# Mutating a helical minibinder against a GST N-terminal domain

A proline set in a Cys-Pro-Phe-Cys motif is the landmark of this site on the target, a GST N-terminal domain-containing protein. Beside it runs the target's first helix, largely hydrophobic, with arginines near both ends.

Target sequence: MFVKALRVGLGHVIIAGDFLTRPRKKQRSAEQQAQVNAAAKELTLYQFHACPFCVKTRRTLHRLNVPVALKDAKNNEQDRQTLLEQGGKIKVPCLRIEENGQTTWMYDSKVIIEYLDKRFAGV

Starting binder, 72 residues: SNKEEKLDFAISVYDIMLNFTMEVMKKEEELEEEEEEEEEEEEEEEELMIKMLIAMILHILLIIYVKQILNQ

Backbone model:
């Protein structure tokens, strides 16, 4: 009970801190940003709002200025079921990548952030 | 500007604190998975609670610091 209450409280404080300290967005030419926006349509991030691992992933997306769609796997039963059935497990963050007719479900915040940096930091 | 530099510093500190919080949460998850191996859970659980409290205090202090910067 106490540990769960502490975790919930820590989640709220983390969200408040994130809102006040969001990193600067990467600036690109309008043409380059349009290409990034188009690529972002292939990506969907399944996440919990208050999860520190998800916060870090969302901060990375914000910094890289990549507008990826967010799905709430904690409170949206349909999104949670999709994550379980298609991704294989209810664990967040998970990045769904729909590229070239293939779908990849990428778990682990470190792996996801590395992928995002590799794909979008240089453009 | 000096305000911009202070905010950049706060952003960097927040990310460091977030990384610490993630390590604490990952350790908690690992302990739950290792219960079958009869590890010394009580002592580690208390240490984990202390680390979570420290993380909460640090995040609160950073929030106060940033609000003071924004009110300048």
């Amino acid at each position: 009970m106490f540990v769960k209450a502490l975790r919930v409280g820590l989640g709220h404080v983390i969200i408040a801190g994130d809102f006040l300290t969001r990193p600067r967005k990467k600036q690109r030419s309008a043409e380059q940003q349009a290409q990034v926006n188009a690529a972002a349509k292939e990506l969907t991030l399944y996440q919990f709002h208050a999860c520190p691992f998800c916060v870090k992933t969302r901060r990375t997306l914000h910094r890289l200025n990549v507008p990826v769609a967010l799905k709430d796997a904690k409170n949206n039963e349909q999104d949670r079921q999709t994550l379980l059935e298609q991704g294989g497990k209810i664990k967040v963050p998970c990045l769904r990548i729909e590229e070239n007719g293939q779908t990849t479900w990428m778990y682990d915040s470190k792996v996801i952030i590395e992928y995002l940096d590799k794909r979008f930091a240089g453009v | 500007s000096n305000k911009e530099e202070k905010l950049d510093f706060a952003i960097s500190v927040y990310d460091i604190m977030l990384n610490f919080t993630m390590e604490v949460m990952k350790k908690e998850e690992e302990l739950e998975e290792e219960e079958e191996e009869e590890e010394e859970e009580e002592e580690e659980e208390e240490e984990l609670m202390i680390k979570m409290l420290i993380a909460m205090i640090l995040h609160i202090l950073l929030i106060i610091y940033v609000k003071q910067i924004l009110n300048q």

Every structure and every effect on binding here is predicted by computation, not measured.

The binder's first helix lays Leu18 and Met22 against that proline, target Pro52, and forms salt bridges with target Arg7, Arg24 and Arg59. Its second helix follows the target's hydrophobic face from Phe2 to Leu20. Each mutant is made from, and compared with, the best binder so far, called the parent.

## Leucine in place of Glu28, isoleucine in place of Lys67

Binder Glu28, in the first helix, pairs with target Arg7, while Lys67, in the second, rests on target Leu20. This mutant is predicted to be a better binder than the starting design and becomes the parent. Leu28 lies against Arg7, whose aliphatic stem may suit it, and Ile67 only grazes Leu20. Either mutation could be responsible.

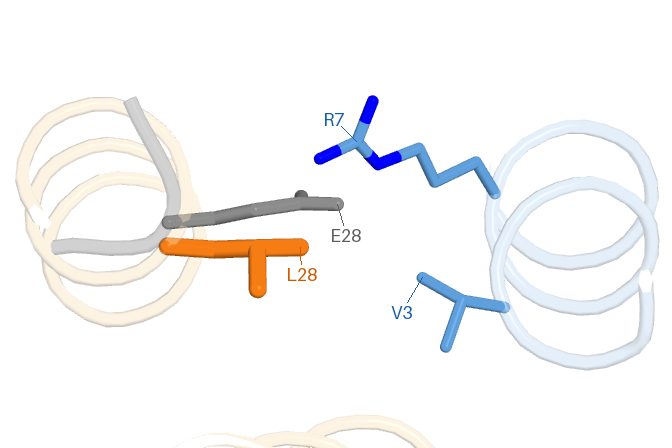
Leucine in place of Glu28 near target Val3 and Arg7, with the old side chain gray, the new one orange and the target blue. Here and below, any dashes link polar atoms that lie close in one sampled model; some don't hold up in repeat predictions, and the text doesn't count them.

## Lysine in place of Leu53 and of Leu70

In the second helix, Leu53 sits against target Leu6 and Leu70 brushes target Leu20. The modelled mutant binds much like the parent, which stays. Lys53 largely lets go of Leu6, while Lys70 hydrogen-bonds to the Leu20 backbone. These changes may cancel, or both may matter little.

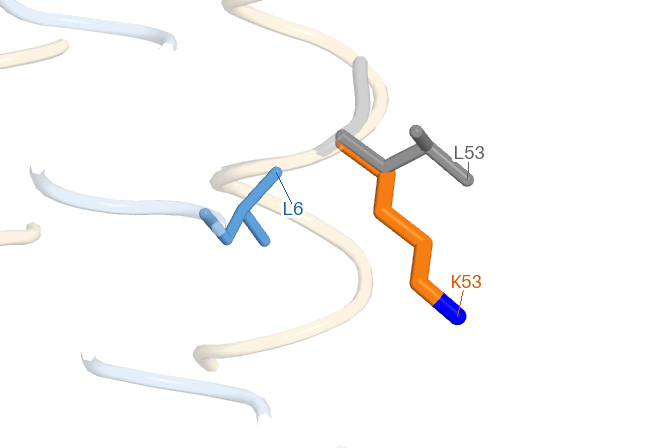
Lysine in place of Leu53 beside target Leu6.

## Leucine in place of Ala55, tryptophan in place of Ile60

Midway along the second helix, Ala55 just reaches target Leu10 and Ile60 contacts target Val13. Predicted affinity falls, and the parent is kept. Trp60 spreads over target Leu10, Val13 and Ile14, Leu55 finds no lasting partner, and the binder shifts position. The added bulk probably disturbs the way the helices fit together.

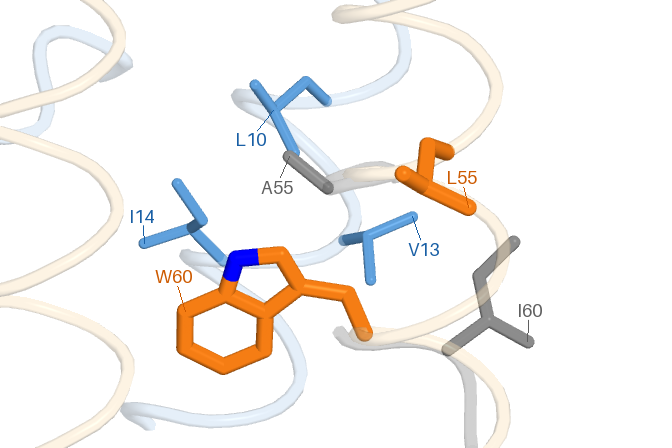
Tryptophan in place of Ile60 and leucine in place of Ala55 near target Leu10, Val13 and Ile14, with the parent overlaid on the new pose.

## Tyrosine in place of Leu18, phenylalanine in place of Glu32

In the first helix, Leu18 nestles among target Pro52, Val55 and Lys56, and Glu32 forms a salt bridge with target Arg7. The mutant shows far poorer predicted binding and is dropped. It cannot be placed reliably on the target. Tyrosine may overfill the leucine's niche, and phenylalanine cannot form the salt bridge, but their effects are not separable.

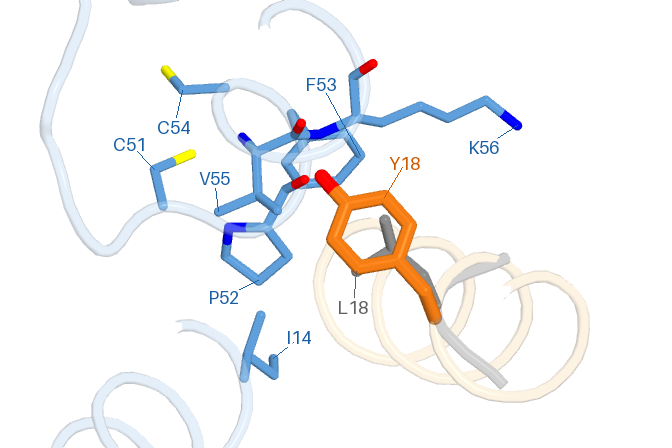
Tyrosine in place of Leu18, overlaid on the parent's pose near target Pro52, Val55 and Lys56.

## Leucine in place of Met56 and of Ile67

Binder Met56 covers target Leu6, Gly9 and Leu10, while Ile67 skims target Leu20. Engagement is expected to hold steady, so the parent stands. Leu56 touches target Leu10 and Val13, and Leu67 settles onto Leu20, suggesting that one aliphatic arrangement can substitute for another here.

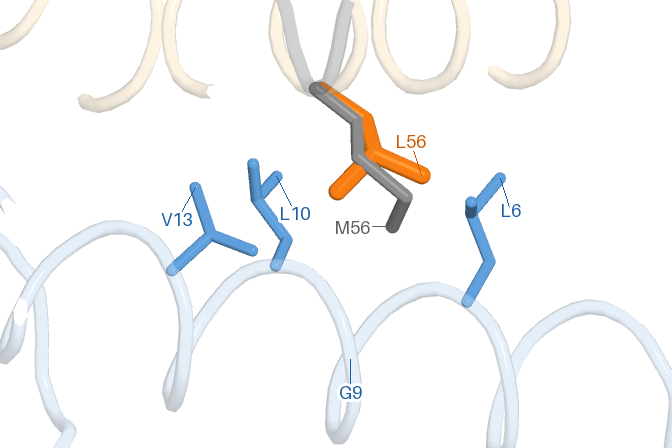
Leucine in place of Met56 near target Leu6, Gly9, Leu10 and Val13.

## Threonine in place of Ile11

Ile11, in the binder's first helix, leans on the target loop at Thr21 and Pro23. The mutant is predicted to be about as good a binder as the parent and is not adopted. Thr11 keeps both contacts and hydrogen-bonds to the backbone of target Thr21, perhaps compensating for its smaller hydrophobic surface.

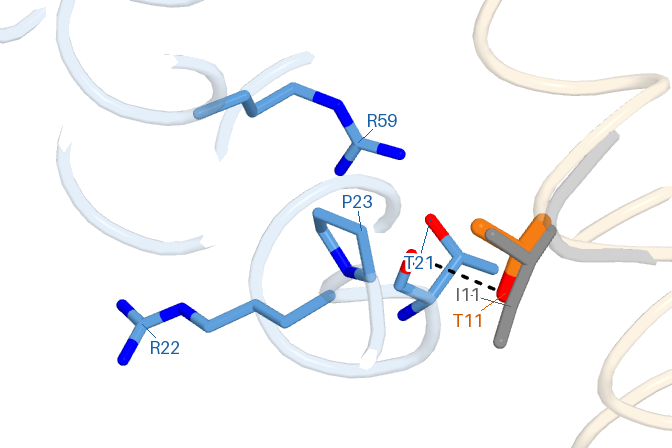
Threonine in place of Ile11 near target Thr21, Arg22 and Pro23.

## Tryptophan in place of Tyr14, leucine in place of His59

Binder Tyr14 hydrogen-bonds to the backbone of target Ile14 and lies against target Gly17, Asp18, Thr21 and Arg59. From the second helix, His59 contacts target Val13 and Ile14. The mutant is modelled as binding far more loosely and is discarded. With no trustworthy structure, one can only suspect that the larger ring, the loss of histidine or both spoil the fit around Ile14.

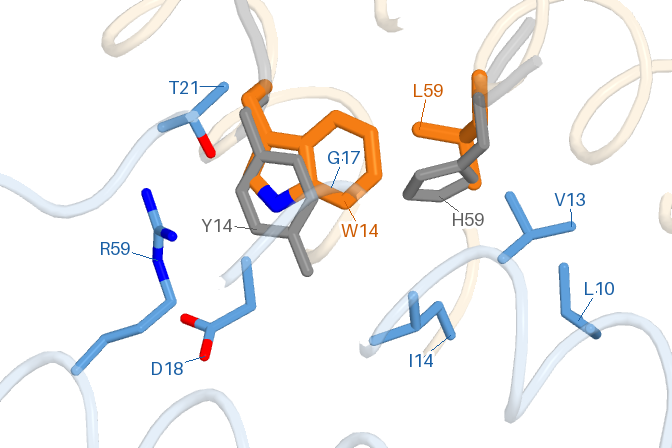
Tryptophan in place of Tyr14 and leucine in place of His59, with target Val13, Ile14, Gly17 and Asp18.

## Valine in place of Lys26, phenylalanine in place of Val66

Lys26, in the first helix, scarcely reaches target Phe53, while Val66, late in the second, rests on target Leu20. Computed affinity drops sharply, and the parent remains. No dependable binding mode emerges to explain it. Valine is a poorer helix former than lysine and phenylalanine needs more room than valine, so either could contribute.

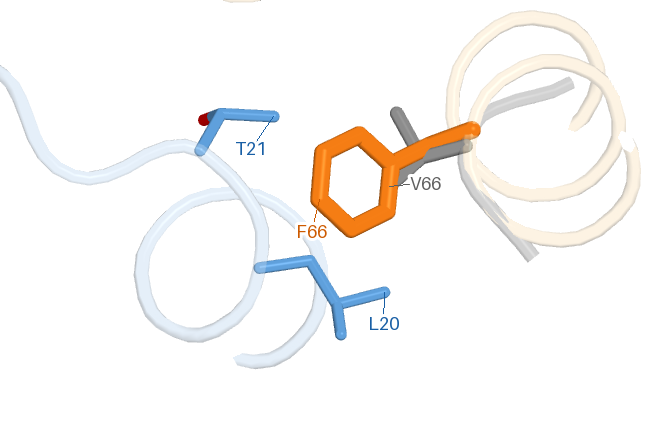
Phenylalanine in place of Val66, with target Leu20 and Thr21.

## Lysine in place of Leu53

Leu53, the binder residue against target Leu6, now changes alone. The mutant shows essentially unchanged predicted binding and is not carried forward. Lysine again makes only glancing contact, while binder Met56 picks up target Val13. Position 53 is probably peripheral enough for a charge to reach solvent.

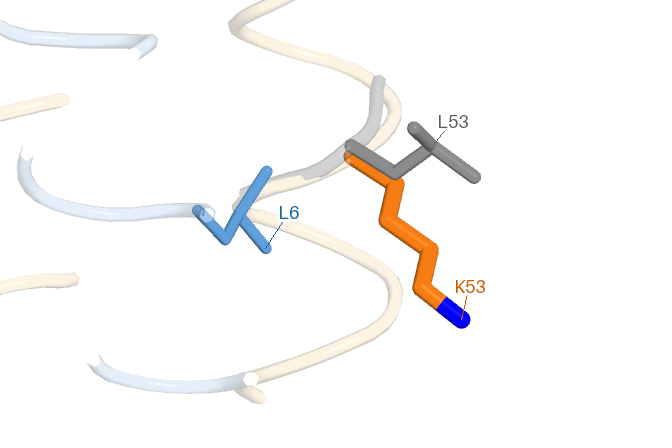
Lysine in place of Leu53 next to target Leu6.

## Phenylalanine in place of Tyr14

This mutation removes the hydroxyl from binder Tyr14, which hydrogen-bonds to the backbone of target Ile14. Predicted engagement stays level, and the parent is retained. Phe14 loses the bond but still contacts target Ile14, Gly17, Asp18, Thr21 and Arg59. The ring, lying where glycine leaves room on the target helix, seems to matter more than the hydroxyl.

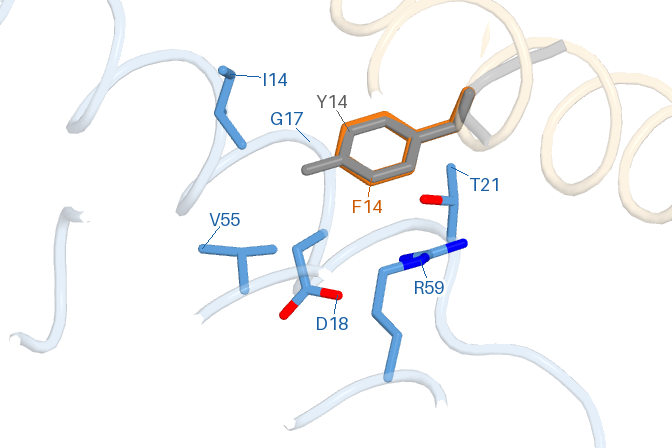
Phenylalanine in place of Tyr14 among target Ile14, Gly17, Asp18, Thr21 and Arg59.

## Valine in place of Ile67

Ile67, near the binder's C terminus, has only a light touch on target Leu20. The mutant is computed to be a comparable binder, and isoleucine stays. Valine touches just as lightly, so the missing carbon presumably contributes little.

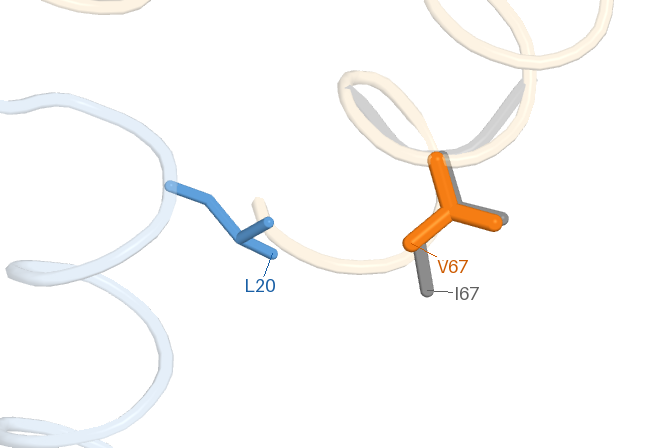
Valine in place of Ile67 beside target Leu20.

## Phenylalanine in place of Val66

Binder Val66, against target Leu20, is now mutated with Lys26 left intact. The mutant is predicted to bind far more loosely and is rejected. Phe66 reaches both Leu20 and Thr21 of the target, so lost contacts do not explain this; the ring may simply be too bulky to sit comfortably. This mutation could by itself account for the earlier result with valine at 26.

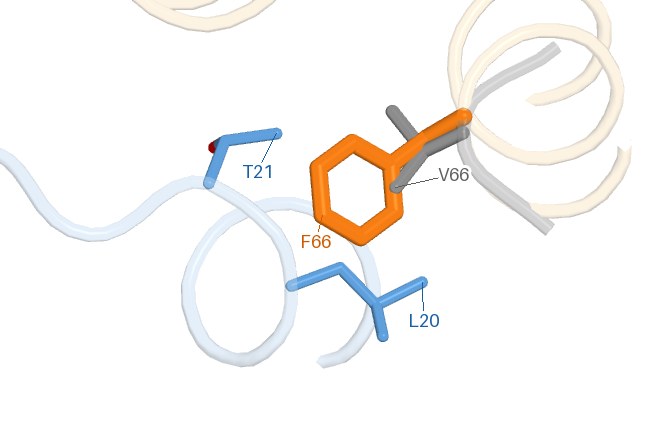
Phenylalanine in place of Val66 against target Leu20 and Thr21.

## Leucine in place of Ile11

Binder Ile11, on target Thr21 and Pro23, is exchanged for its isomer. Modelled affinity diminishes, so the parent stands. Leu11 touches the same residues, while binder Leu18 trades target Val55 for Ile14, a change also seen without penalty in the Phe14 mutant. Since threonine is tolerated and leucine costs something, this position may prefer branching at the beta carbon.

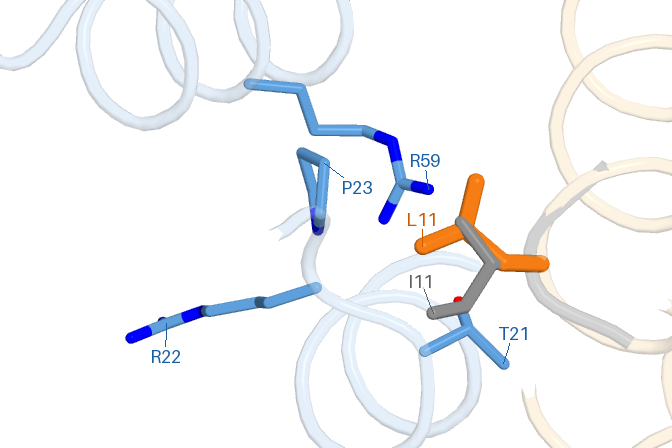
Leucine in place of Ile11 near target Thr21, Arg22 and Pro23.

## Methionine in place of Ile60

Ile60 meets target Val13 from the binder's second helix. The mutant shows about the same computed binding and is set aside. Met60 keeps that contact, and its flexible chain probably adapts to the space isoleucine occupies.

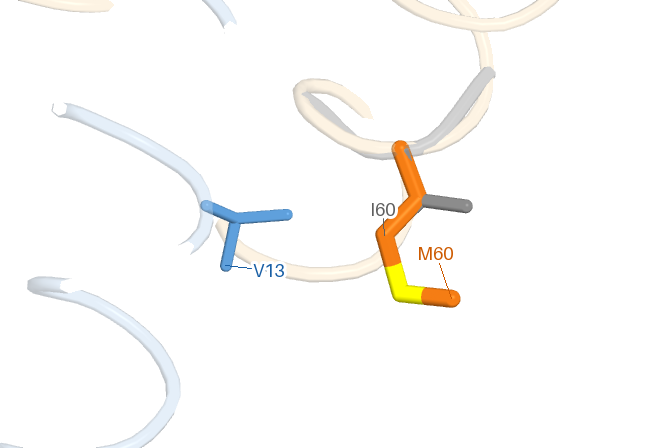
Methionine in place of Ile60 beside target Val13.

## Serine in place of Glu38

Glu38 lies in the glutamate-rich loop between the binder's helices and has no stable contact with the target. Predicted engagement strengthens greatly, and this mutant becomes the parent. Ser38 has no stable target contact either, and a new one between binder Met56 and target Val13 also appears in neutral mutants, so the contacts do not explain the gain. Serine might ease charge repulsion or help the chain turn.

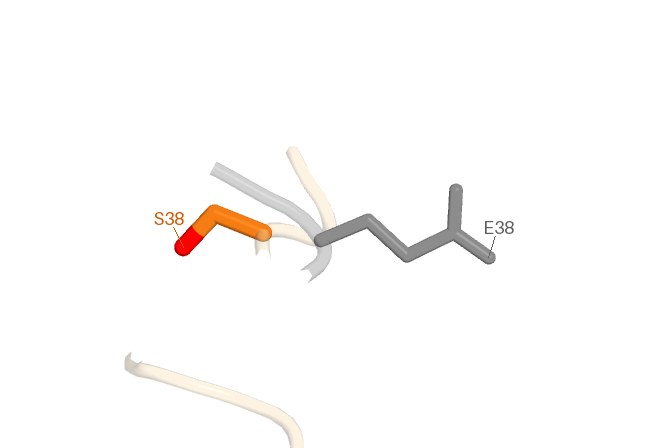
Serine in place of Glu38, with no target residue near enough to draw.

## Tryptophan in place of Tyr14, phenylalanine in place of Met56

Binder Tyr14 sits over target Gly17, and Met56 now spans target Leu6, Gly9, Leu10 and Val13. The mutant is predicted to be a far worse binder and is dropped. Phe56 keeps methionine's partners, but Trp14 loses the backbone hydrogen bond along with target Asp18 and Arg59. Tryptophan is the likelier culprit, since both mutants carrying it at 14 fare badly, though neither isolates it.

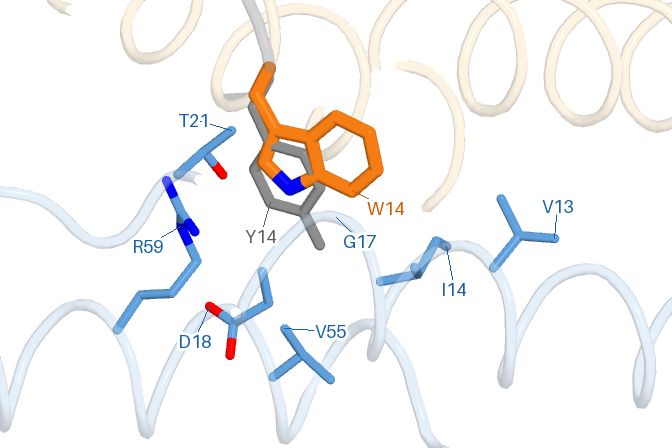
Tryptophan in place of Tyr14 near target Ile14, Gly17, Asp18, Thr21 and Arg59.

## Asparagine in place of Asp8, glutamine in place of Leu62

Asp8, early in the first helix, forms a salt bridge with target Arg24, while Leu62, in the second, grazes target Thr21. The modelled mutant binds more loosely, and the parent is kept. Neutral Asn8 hardly reaches Arg24, and Gln62 remains marginal. The lost charge pair is a plausible cause, although glutamine could also weaken the binder's own packing.

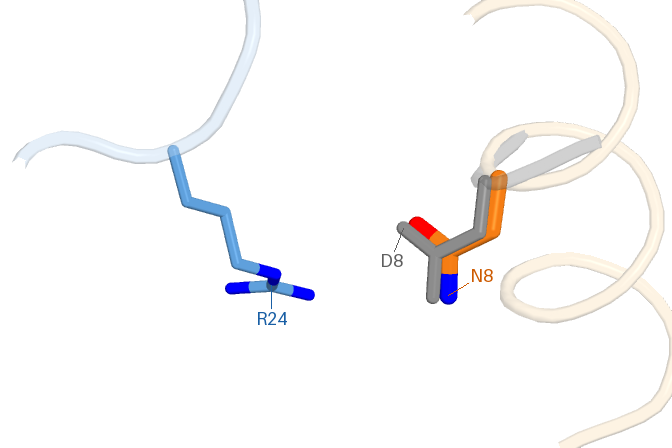
Asparagine in place of Asp8 beside target Arg24.

## Threonine in place of Ile11, phenylalanine in place of Tyr14

These binder residues lie a helical turn apart, and both touch target Thr21. Predicted affinity is retained, and the parent stays. Thr11 gains a hydrogen bond to the backbone of target Thr21 as Phe14 gives up the one to target Ile14. As in the single mutants, preserving the branch and the ring appears sufficient.

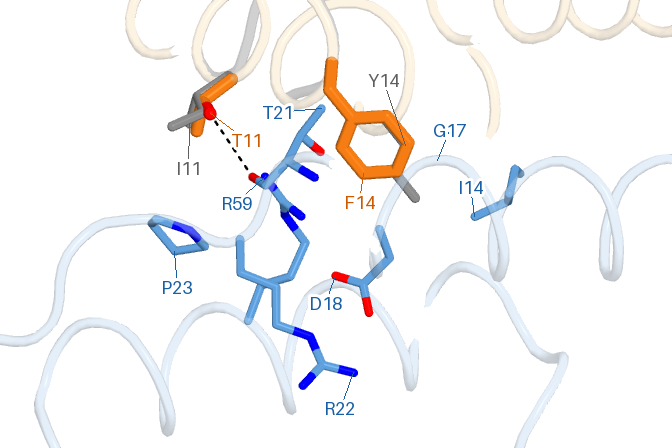
Phenylalanine in place of Tyr14 and threonine in place of Ile11 near target Ile14, Gly17, Thr21 and Pro23.

## Glycine in place of Lys26

Binder Lys26 only brushes target Phe53. The mutant shows no real change in predicted binding and is not adopted. Gly26 is just as marginal a neighbour of Phe53, suggesting that the lysine side chain adds little to the interface.

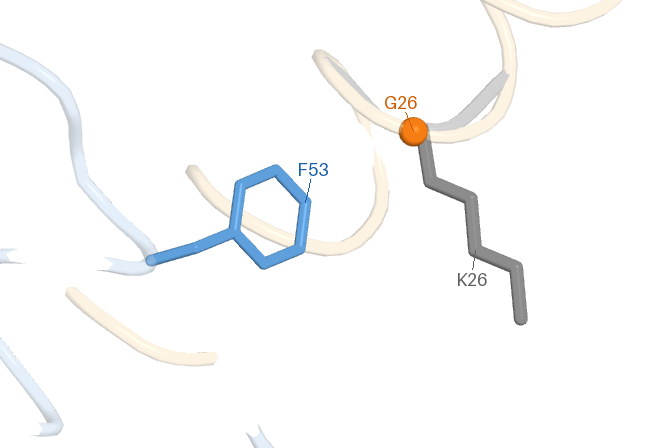
Glycine in place of Lys26 near target Phe53.

## The binder with Leu28, Ser38 and Ile67

The best design carries leucine in place of Glu28, serine in place of Glu38 and isoleucine in place of Lys67. It is predicted to bind far better than the starting design, and its interface is modelled with confidence.

Final sequence: SNKEEKLDFAISVYDIMLNFTMEVMKKLEELEEEEEESEEEEEEEEELMIKMLIAMILHILLIIYVIQILNQ

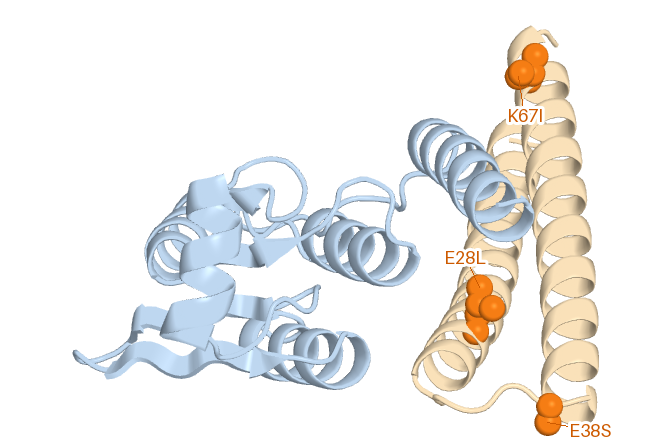
The whole final complex, with the target pale blue, the binder pale orange and the side chains of Leu28, Ser38 and Ile67 as orange spheres.

## What this target wants from a binder

On the first helix, the predictions favor a beta-branched residue at 11 against the target loop, tyrosine or phenylalanine at 14 over target Gly17, and Leu18 beside target Pro52, which Met22 also covers. Around these, the best design pairs Asp8, Asp15 and Glu32 with target Arg24, Arg59 and Arg7 respectively, though none of these bridges is tested alone. Leu28 adds nonpolar contact with target Val3 and Arg7, and shares its credit with Ile67.

On the second helix, they favor mostly aliphatic side chains along the target's hydrophobic face, with Met49, Met52, Met56, His59, Ile60 and Ile63 supplying much of the contact. Positions 26, 53 and 67 tolerate some variation. Away from the interface, serine is strongly favored over glutamate at loop position 38.

The predictions argue most clearly against phenylalanine at 66 and, less strongly, leucine at 11. On the evidence of paired mutations only, they also discourage tryptophan at 14 or 60, tyrosine at 18 and removal of the charge at 8. Overall they favor side chains that preserve the fit, as every mutant that introduces a bulkier aromatic residue is predicted to bind worse.